Client: The site on this minor tail protein from Nocardiaceae mixes exposed aromatic and aliphatic side chains with charges of both signs. How does a binder cover the greasy patches while satisfying the polar groups between them?

The target is: MVGLIPGGMTIVYYVSPDGVVIHLSGGTLAGTEGLVLGDGPEGLGHAEAAAIFDNAARMVGEEYVTTTYSKGSIDLPIHVFGRTVDEFHRRRDWLRELITRDRQGWLCVFTTLGWRMLAVRRGAIKPSLKRDPAGATGTTLFVLFYADNPLARAADGDVRVWENKSGLIANGHRALYPGREVAGWPKFTFTGPGLLRLRYDGVDGPVDLKFPPLYVGEELKIDTEYGMQRLRARAANGTERNLWPLMGGSMEPQPIPAGVVTTVKFSVMGGSSATRLWATVPRCQEGLL

The starting minibinder, 81 residues long, is: MYDVLIIRPDGSTRRTTYRFFEDDLPPDDNDYIYRYRDEDGNERYLKIFILVQNPRDPSEFTAVMQEEGEQEGAIARLRRR

Consultant: Every structure and binding effect here is computed, not measured. Each mutant carries swaps in the binder and is compared with the parent, the best design up to that point.

Client: Could proline in place of Lys47, with isoleucine in place of Val64, boost binding?

Consultant: No, predicted binding falls sharply. Lys47 forms a salt bridge with the target's Asp156 and a hydrogen bond to its Gly157 backbone; proline keeps only the contact with the target's Val159. Ile64 adds the target's Trp106 to an existing Met117 contact, and the binder repositions. Proline suits strands poorly and is the likelier culprit, though neither swap is isolated.

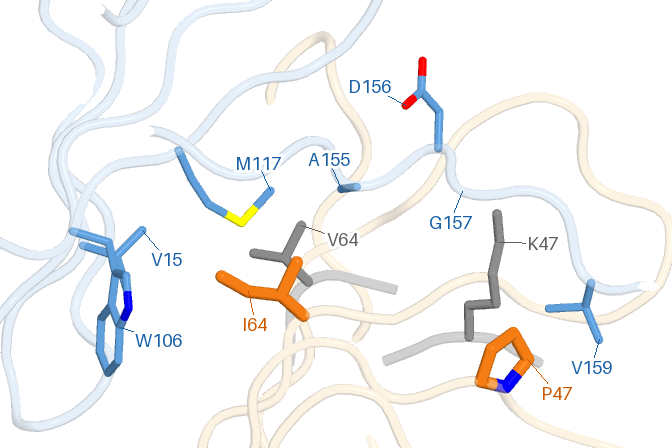
Positions 47 and 64 near the target's Asp156, Val159 and Met117, with old side chains gray, new ones orange and target residues blue. These views use one predicted model apiece and draw its polar contacts as dashes; a bond that most other predictions lack is treated as absent in the text.

Client: What happens if we go with threonine in place of Phe49?

Consultant: Predicted binding improves. Phenylalanine rests on the target's Met117. Threonine keeps that contact, reaches the target's Ala155 and hydrogen-bonds through its backbone to the target's Arg153. A smaller, strand-friendly residue may let the chains settle closer. This mutant becomes the parent.

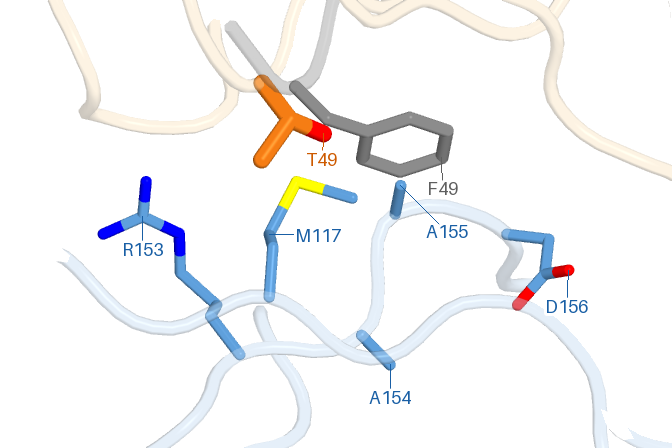
Threonine in place of Phe49, by the target's Met117, Arg153 and Ala155.

Client: How does glycine in place of Asn30, plus phenylalanine in place of Lys47, compare with the parent?

Consultant: It probably underperforms by a wide margin. Position 30 loses its backbone hydrogen bond to the target's Lys187. Lys47, here bonded to the target's Ala155 backbone, gives way to a ring that meets the target's Gly157 and Trp278 but cannot supply that bond. Either loss could matter, as could glycine's flexibility.

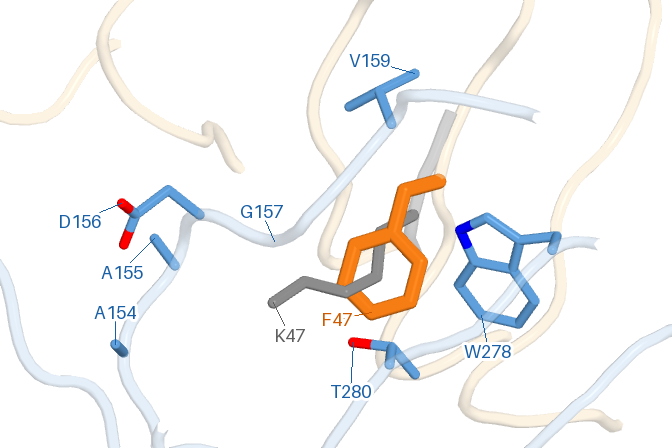
Phenylalanine in place of Lys47, among the target's Ala155, Gly157, Val159 and Trp278.

Client: What's the verdict on arginine in place of Pro55 and phenylalanine in place of Val64?

Consultant: Favorable: stronger predicted binding. Pro55 simply touches the target's Asp18, whereas arginine makes a salt bridge and a backbone hydrogen bond to it, despite lying against the target's like-charged Arg103. Phe64 extends valine's Met117 contact to the target's Trp115 and Ala155, plausibly covering more nonpolar surface. The binder also shifts, gaining backbone bonds from Arg8 and Gly11 to the target's Tyr13. Both swaps carry forward, with credit going to the pair.

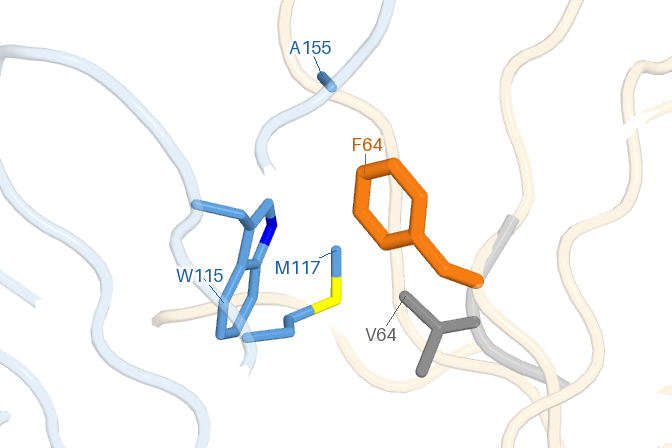
Phenylalanine in place of Val64, beside the target's Trp115, Met117 and Ala155.

Client: Could valine in place of Ile33, with isoleucine in place of Val52, strengthen binding?

Consultant: No, it likely stays level. On the target, the shorter Val33 keeps Trp278 but loses Val159 and Thr189, while Ile52 trades Pro17 for Asp18 and Gly19. These conservative swaps seem to rearrange contacts without net benefit, so the parent stays.

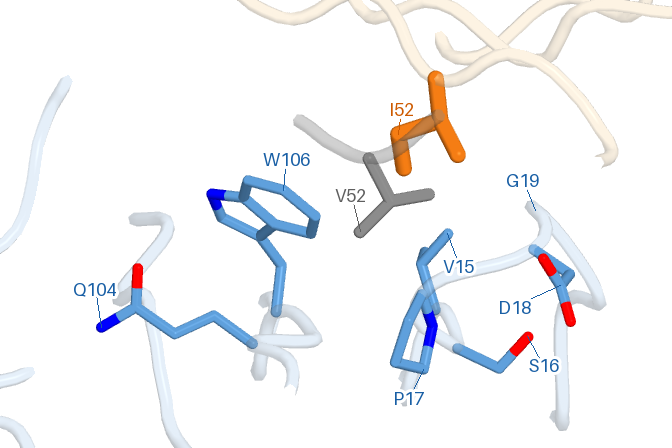
Isoleucine in place of Val52, near the target's Pro17, Asp18 and Gly19.

Client: What happens with valine in place of Ile33 alone?

Consultant: Very little; predicted binding is roughly unchanged. Again, only the contact with the target's Trp278 survives, suggesting that isoleucine's extra reach contributes little.

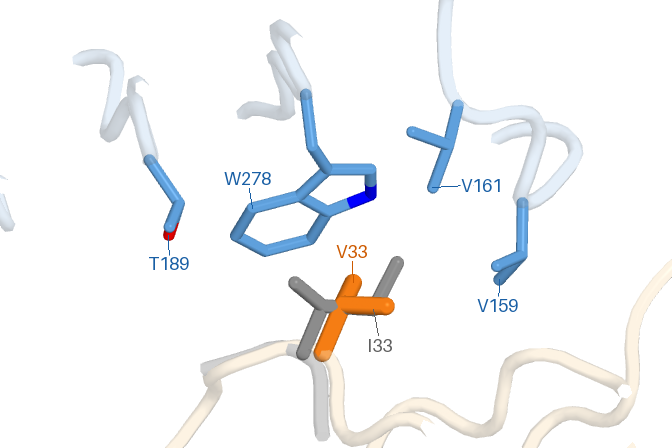
Valine in place of Ile33, with the target's Val159, Thr189 and Trp278.

Client: How do leucine in place of Ile7 and valine in place of Gly11 fare against the parent?

Consultant: The mutant probably underperforms. Leu7 keeps the target's Val21 but loses its Tyr13. Val11 touches the target's Gly27 and Thr28, giving up glycine's backbone bond to Tyr13. The binder's Pro9 and Asp10 also lose backbone bonds, to Tyr13 and Thr28 respectively. Added bulk may disturb this turn, but the swaps' effects cannot be separated.

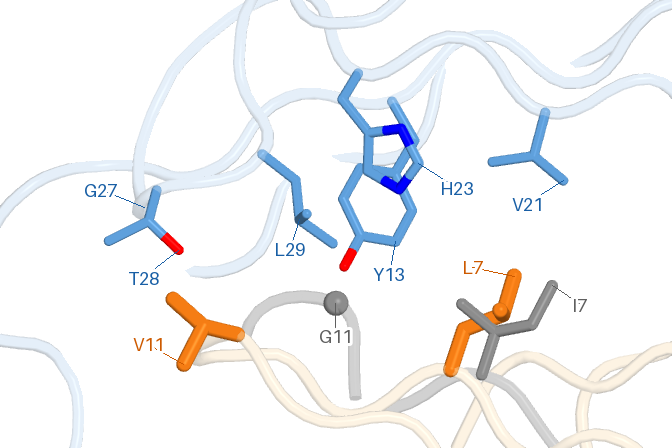
Leucine in place of Ile7 and valine in place of Gly11, near the target's Tyr13, Val21 and Thr28.

Client: And the verdict on phenylalanine in place of Tyr32, with valine in place of Ile33?

Consultant: Indifferent: no real change is predicted. The ring at 32 stays against the target's Lys187 and Lys221, exchanging its Trp278 for Ile222 and Asp223. Val33 still holds Trp278. Either ring can presumably lie along the lysines' hydrocarbon stems.

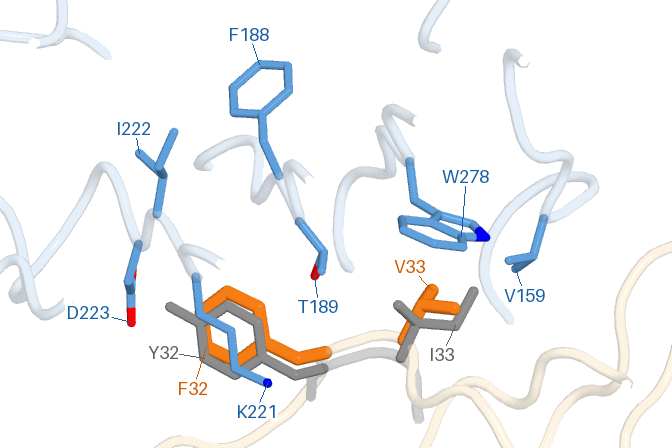
Phenylalanine in place of Tyr32 and valine in place of Ile33, by the target's Lys221, Asp223 and Trp278.

Client: Could phenylalanine in place of Tyr32 boost binding by itself?

Consultant: No, binding likely holds steady. The ring retains tyrosine's partners on the target and adds Phe188, Ile222 and Asp223. The hydroxyl appears dispensable, and a wider spread of contacts brings no evident gain.

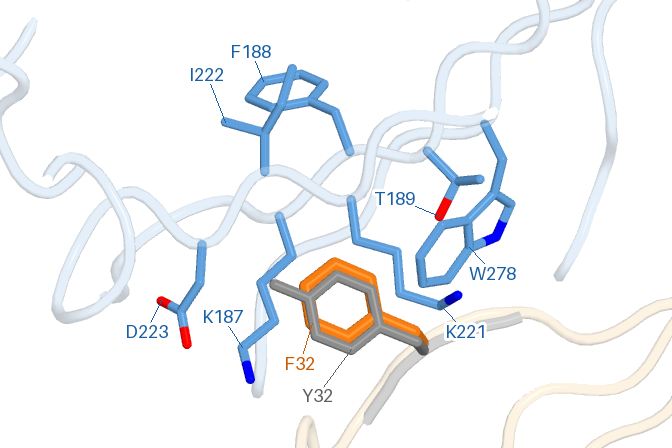
Phenylalanine in place of Tyr32, among the target's Lys187, Phe188, Lys221 and Trp278.

Client: What happens if we go with lysine in place of Arg55?

Consultant: Predicted binding gets weaker. Lysine still touches the target's Asp18, but without the salt bridge or backbone hydrogen bond, and it remains near the target's positive Arg103. The binder moves and loses bonds to the target's Tyr13. Charge alone seems insufficient: arginine's broad guanidinium group may be better shaped to engage Asp18 while lying against Arg103.

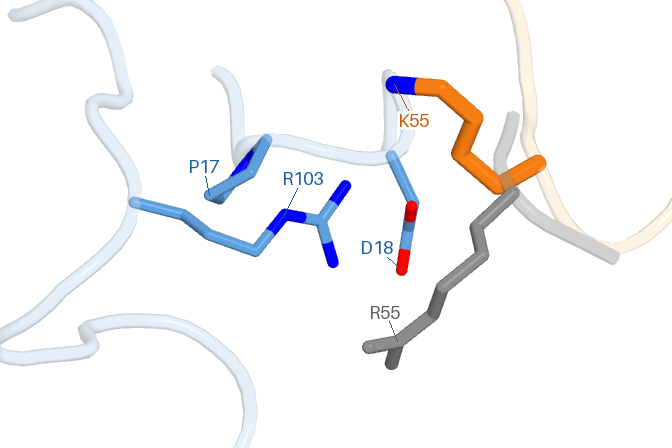
Lysine in place of Arg55, beside the target's Asp18 and Arg103.

Client: How does phenylalanine in place of Tyr32, plus alanine in place of Leu46, compare?

Consultant: It probably matches the parent. Phe32 again lies against the target's Lys187 and Lys221. Neither leucine nor alanine at 46 makes lasting contact with the target, which may be why trimming it is tolerated.

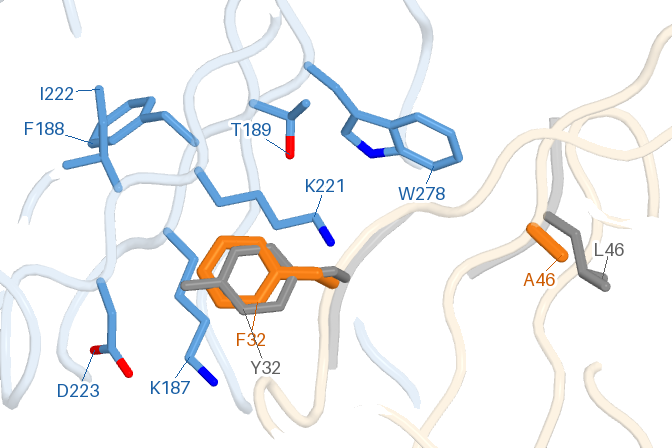
Phenylalanine in place of Tyr32 and alanine in place of Leu46, with the target's Lys187, Lys221 and Asp223.

Client: What's the verdict on glycine in place of Glu22?

Consultant: Indifferent, with no real change in predicted binding. Glu22 sits near the target's Glu219, and glycine removes that like-charge pairing without adding a contact. The repulsion may be mild, perhaps screened by water.

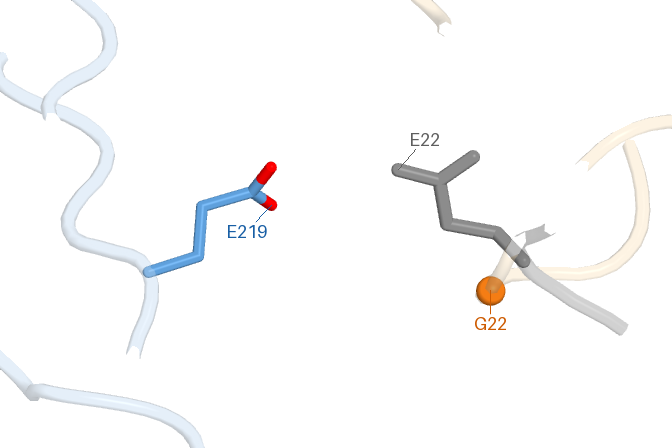
Glycine in place of Glu22, near the target's Glu219.

Client: Could phenylalanine in place of Tyr34 and methionine in place of Gln71 improve binding?

Consultant: No, it likely stays level. Either ring at 34 only grazes the target's Lys221. Gln71 brushes the target's Ala155 and Asp158, while methionine sits more firmly against its Gly157 and Asp158. That polar loop probably offers a greasy side chain little reward.

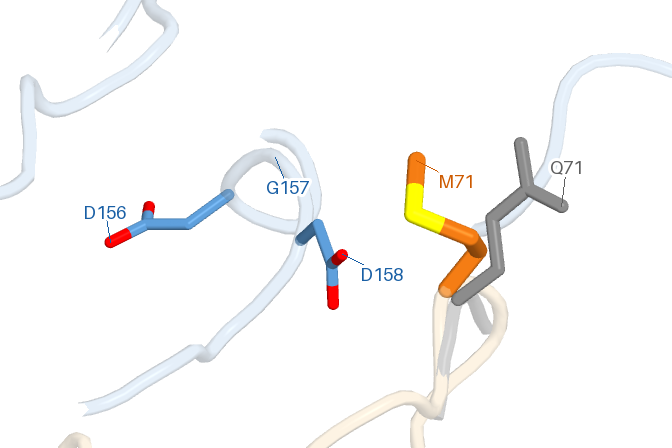
Methionine in place of Gln71, by the target's Gly157 and Asp158.

Client: What happens with serine in place of Arg55 and arginine in place of Glu72?

Consultant: Binding is predicted to weaken. Serine hydrogen-bonds to the target's Asp18 and Arg103 but cannot form a salt bridge. Arg72 keeps the contact with the target's Phe110 and adds Gly114 and a bond to the Thr112 backbone. Losing the Asp18 bridge fits the lysine result, although Arg72 could also contribute.

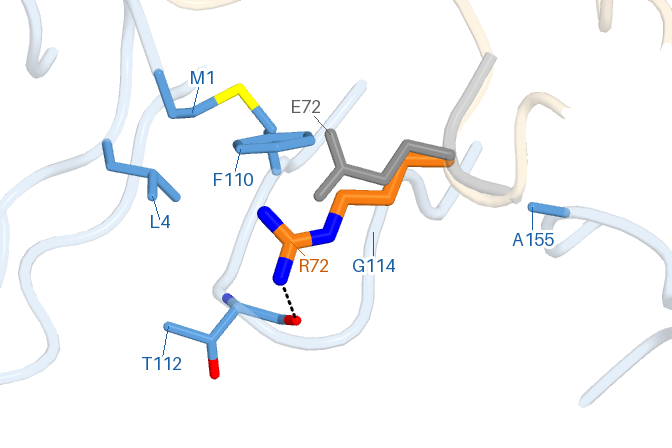
Arginine in place of Glu72, near the target's Phe110, Thr112 and Gly114.

Client: How do valine in place of Ile7 and lysine in place of Glu70 measure up?

Consultant: The mutant probably matches the parent. Val7 keeps the target's Tyr13 and lets go of its Val21, the reverse of leucine, hinting that Tyr13 is the more useful partner. Glu70 has no lasting contact, and lysine merely skims the target's Gly157.

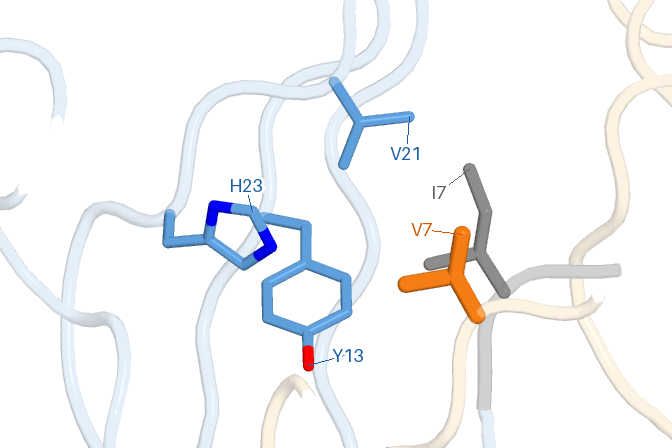
Valine in place of Ile7, beside the target's Tyr13 and Val21.

Client: What's the verdict on asparagine in place of Thr62?

Consultant: Unfavorable: weaker predicted binding. Asparagine keeps threonine's contact with the target's Val15 and adds its Gly19, so the local contacts don't explain the loss. Threonine's branched shape may support the strand better. Farther off, the binder's Asp29 and Tyr45 lose polar links to the target's Lys221 and Arg276.

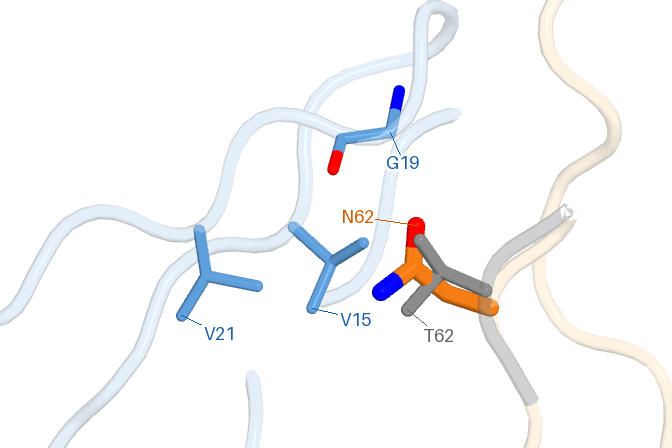
Asparagine in place of Thr62, near the target's Val15 and Gly19.

Client: Could serine in place of Asp10 boost binding?

Consultant: No, binding likely stays level. Both residues hydrogen-bond through their backbone to the target's Thr28, and serine adds a link between the two backbones. The contact seems not to need the acidic side chain.

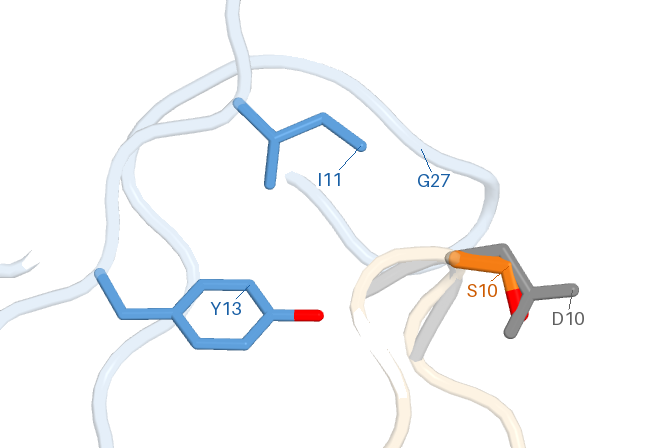
Serine in place of Asp10, near the target's Ile11, Tyr13 and Gly27.

Client: Which design comes out best, then?

Consultant: The one with threonine in place of Phe49, arginine in place of Pro55 and phenylalanine in place of Val64. It is predicted to bind better than the start, and its modelled interface is confident.

Its sequence is: MYDVLIIRPDGSTRRTTYRFFEDDLPPDDNDYIYRYRDEDGNERYLKITILVQNRRDPSEFTAFMQEEGEQEGAIARLRRR

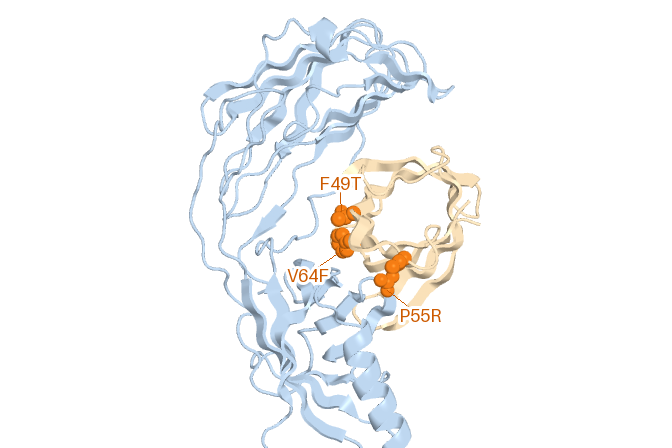
The final complex, with the target pale blue, the binder pale orange and the side chains that differ from the start as orange spheres.

Client: So what does this target want from a binder?

Consultant: The predictions favor nonpolar coverage flanked by well-placed polar bonds. They favor arginine at binder position 55, facing the target's Asp18, together with phenylalanine at 64 over its Trp115 and Met117. Threonine is preferred to phenylalanine at 49, although its direct contacts fade after the binder shifts, and to asparagine at 62. Lys47, opposite the target's Asp156, looks worth keeping: both mutants lacking it fare much worse, though each carries another swap.

The binder's stretch from 7 to 11 does best with isoleucine or valine against the target's Tyr13 and its backbone bonds largely preserved. Either tyrosine or phenylalanine serves at 32, along the target's Lys187 and Lys221, and either isoleucine or valine at 33, against its Trp278. Binder positions 10, 22, 34, 46, 70 and 71 tolerate the swaps tried. The predictions argue against lysine at 55 and asparagine at 62 and, less certainly, against serine at 55, proline or phenylalanine at 47, glycine at 30, and leucine at 7 paired with valine at 11.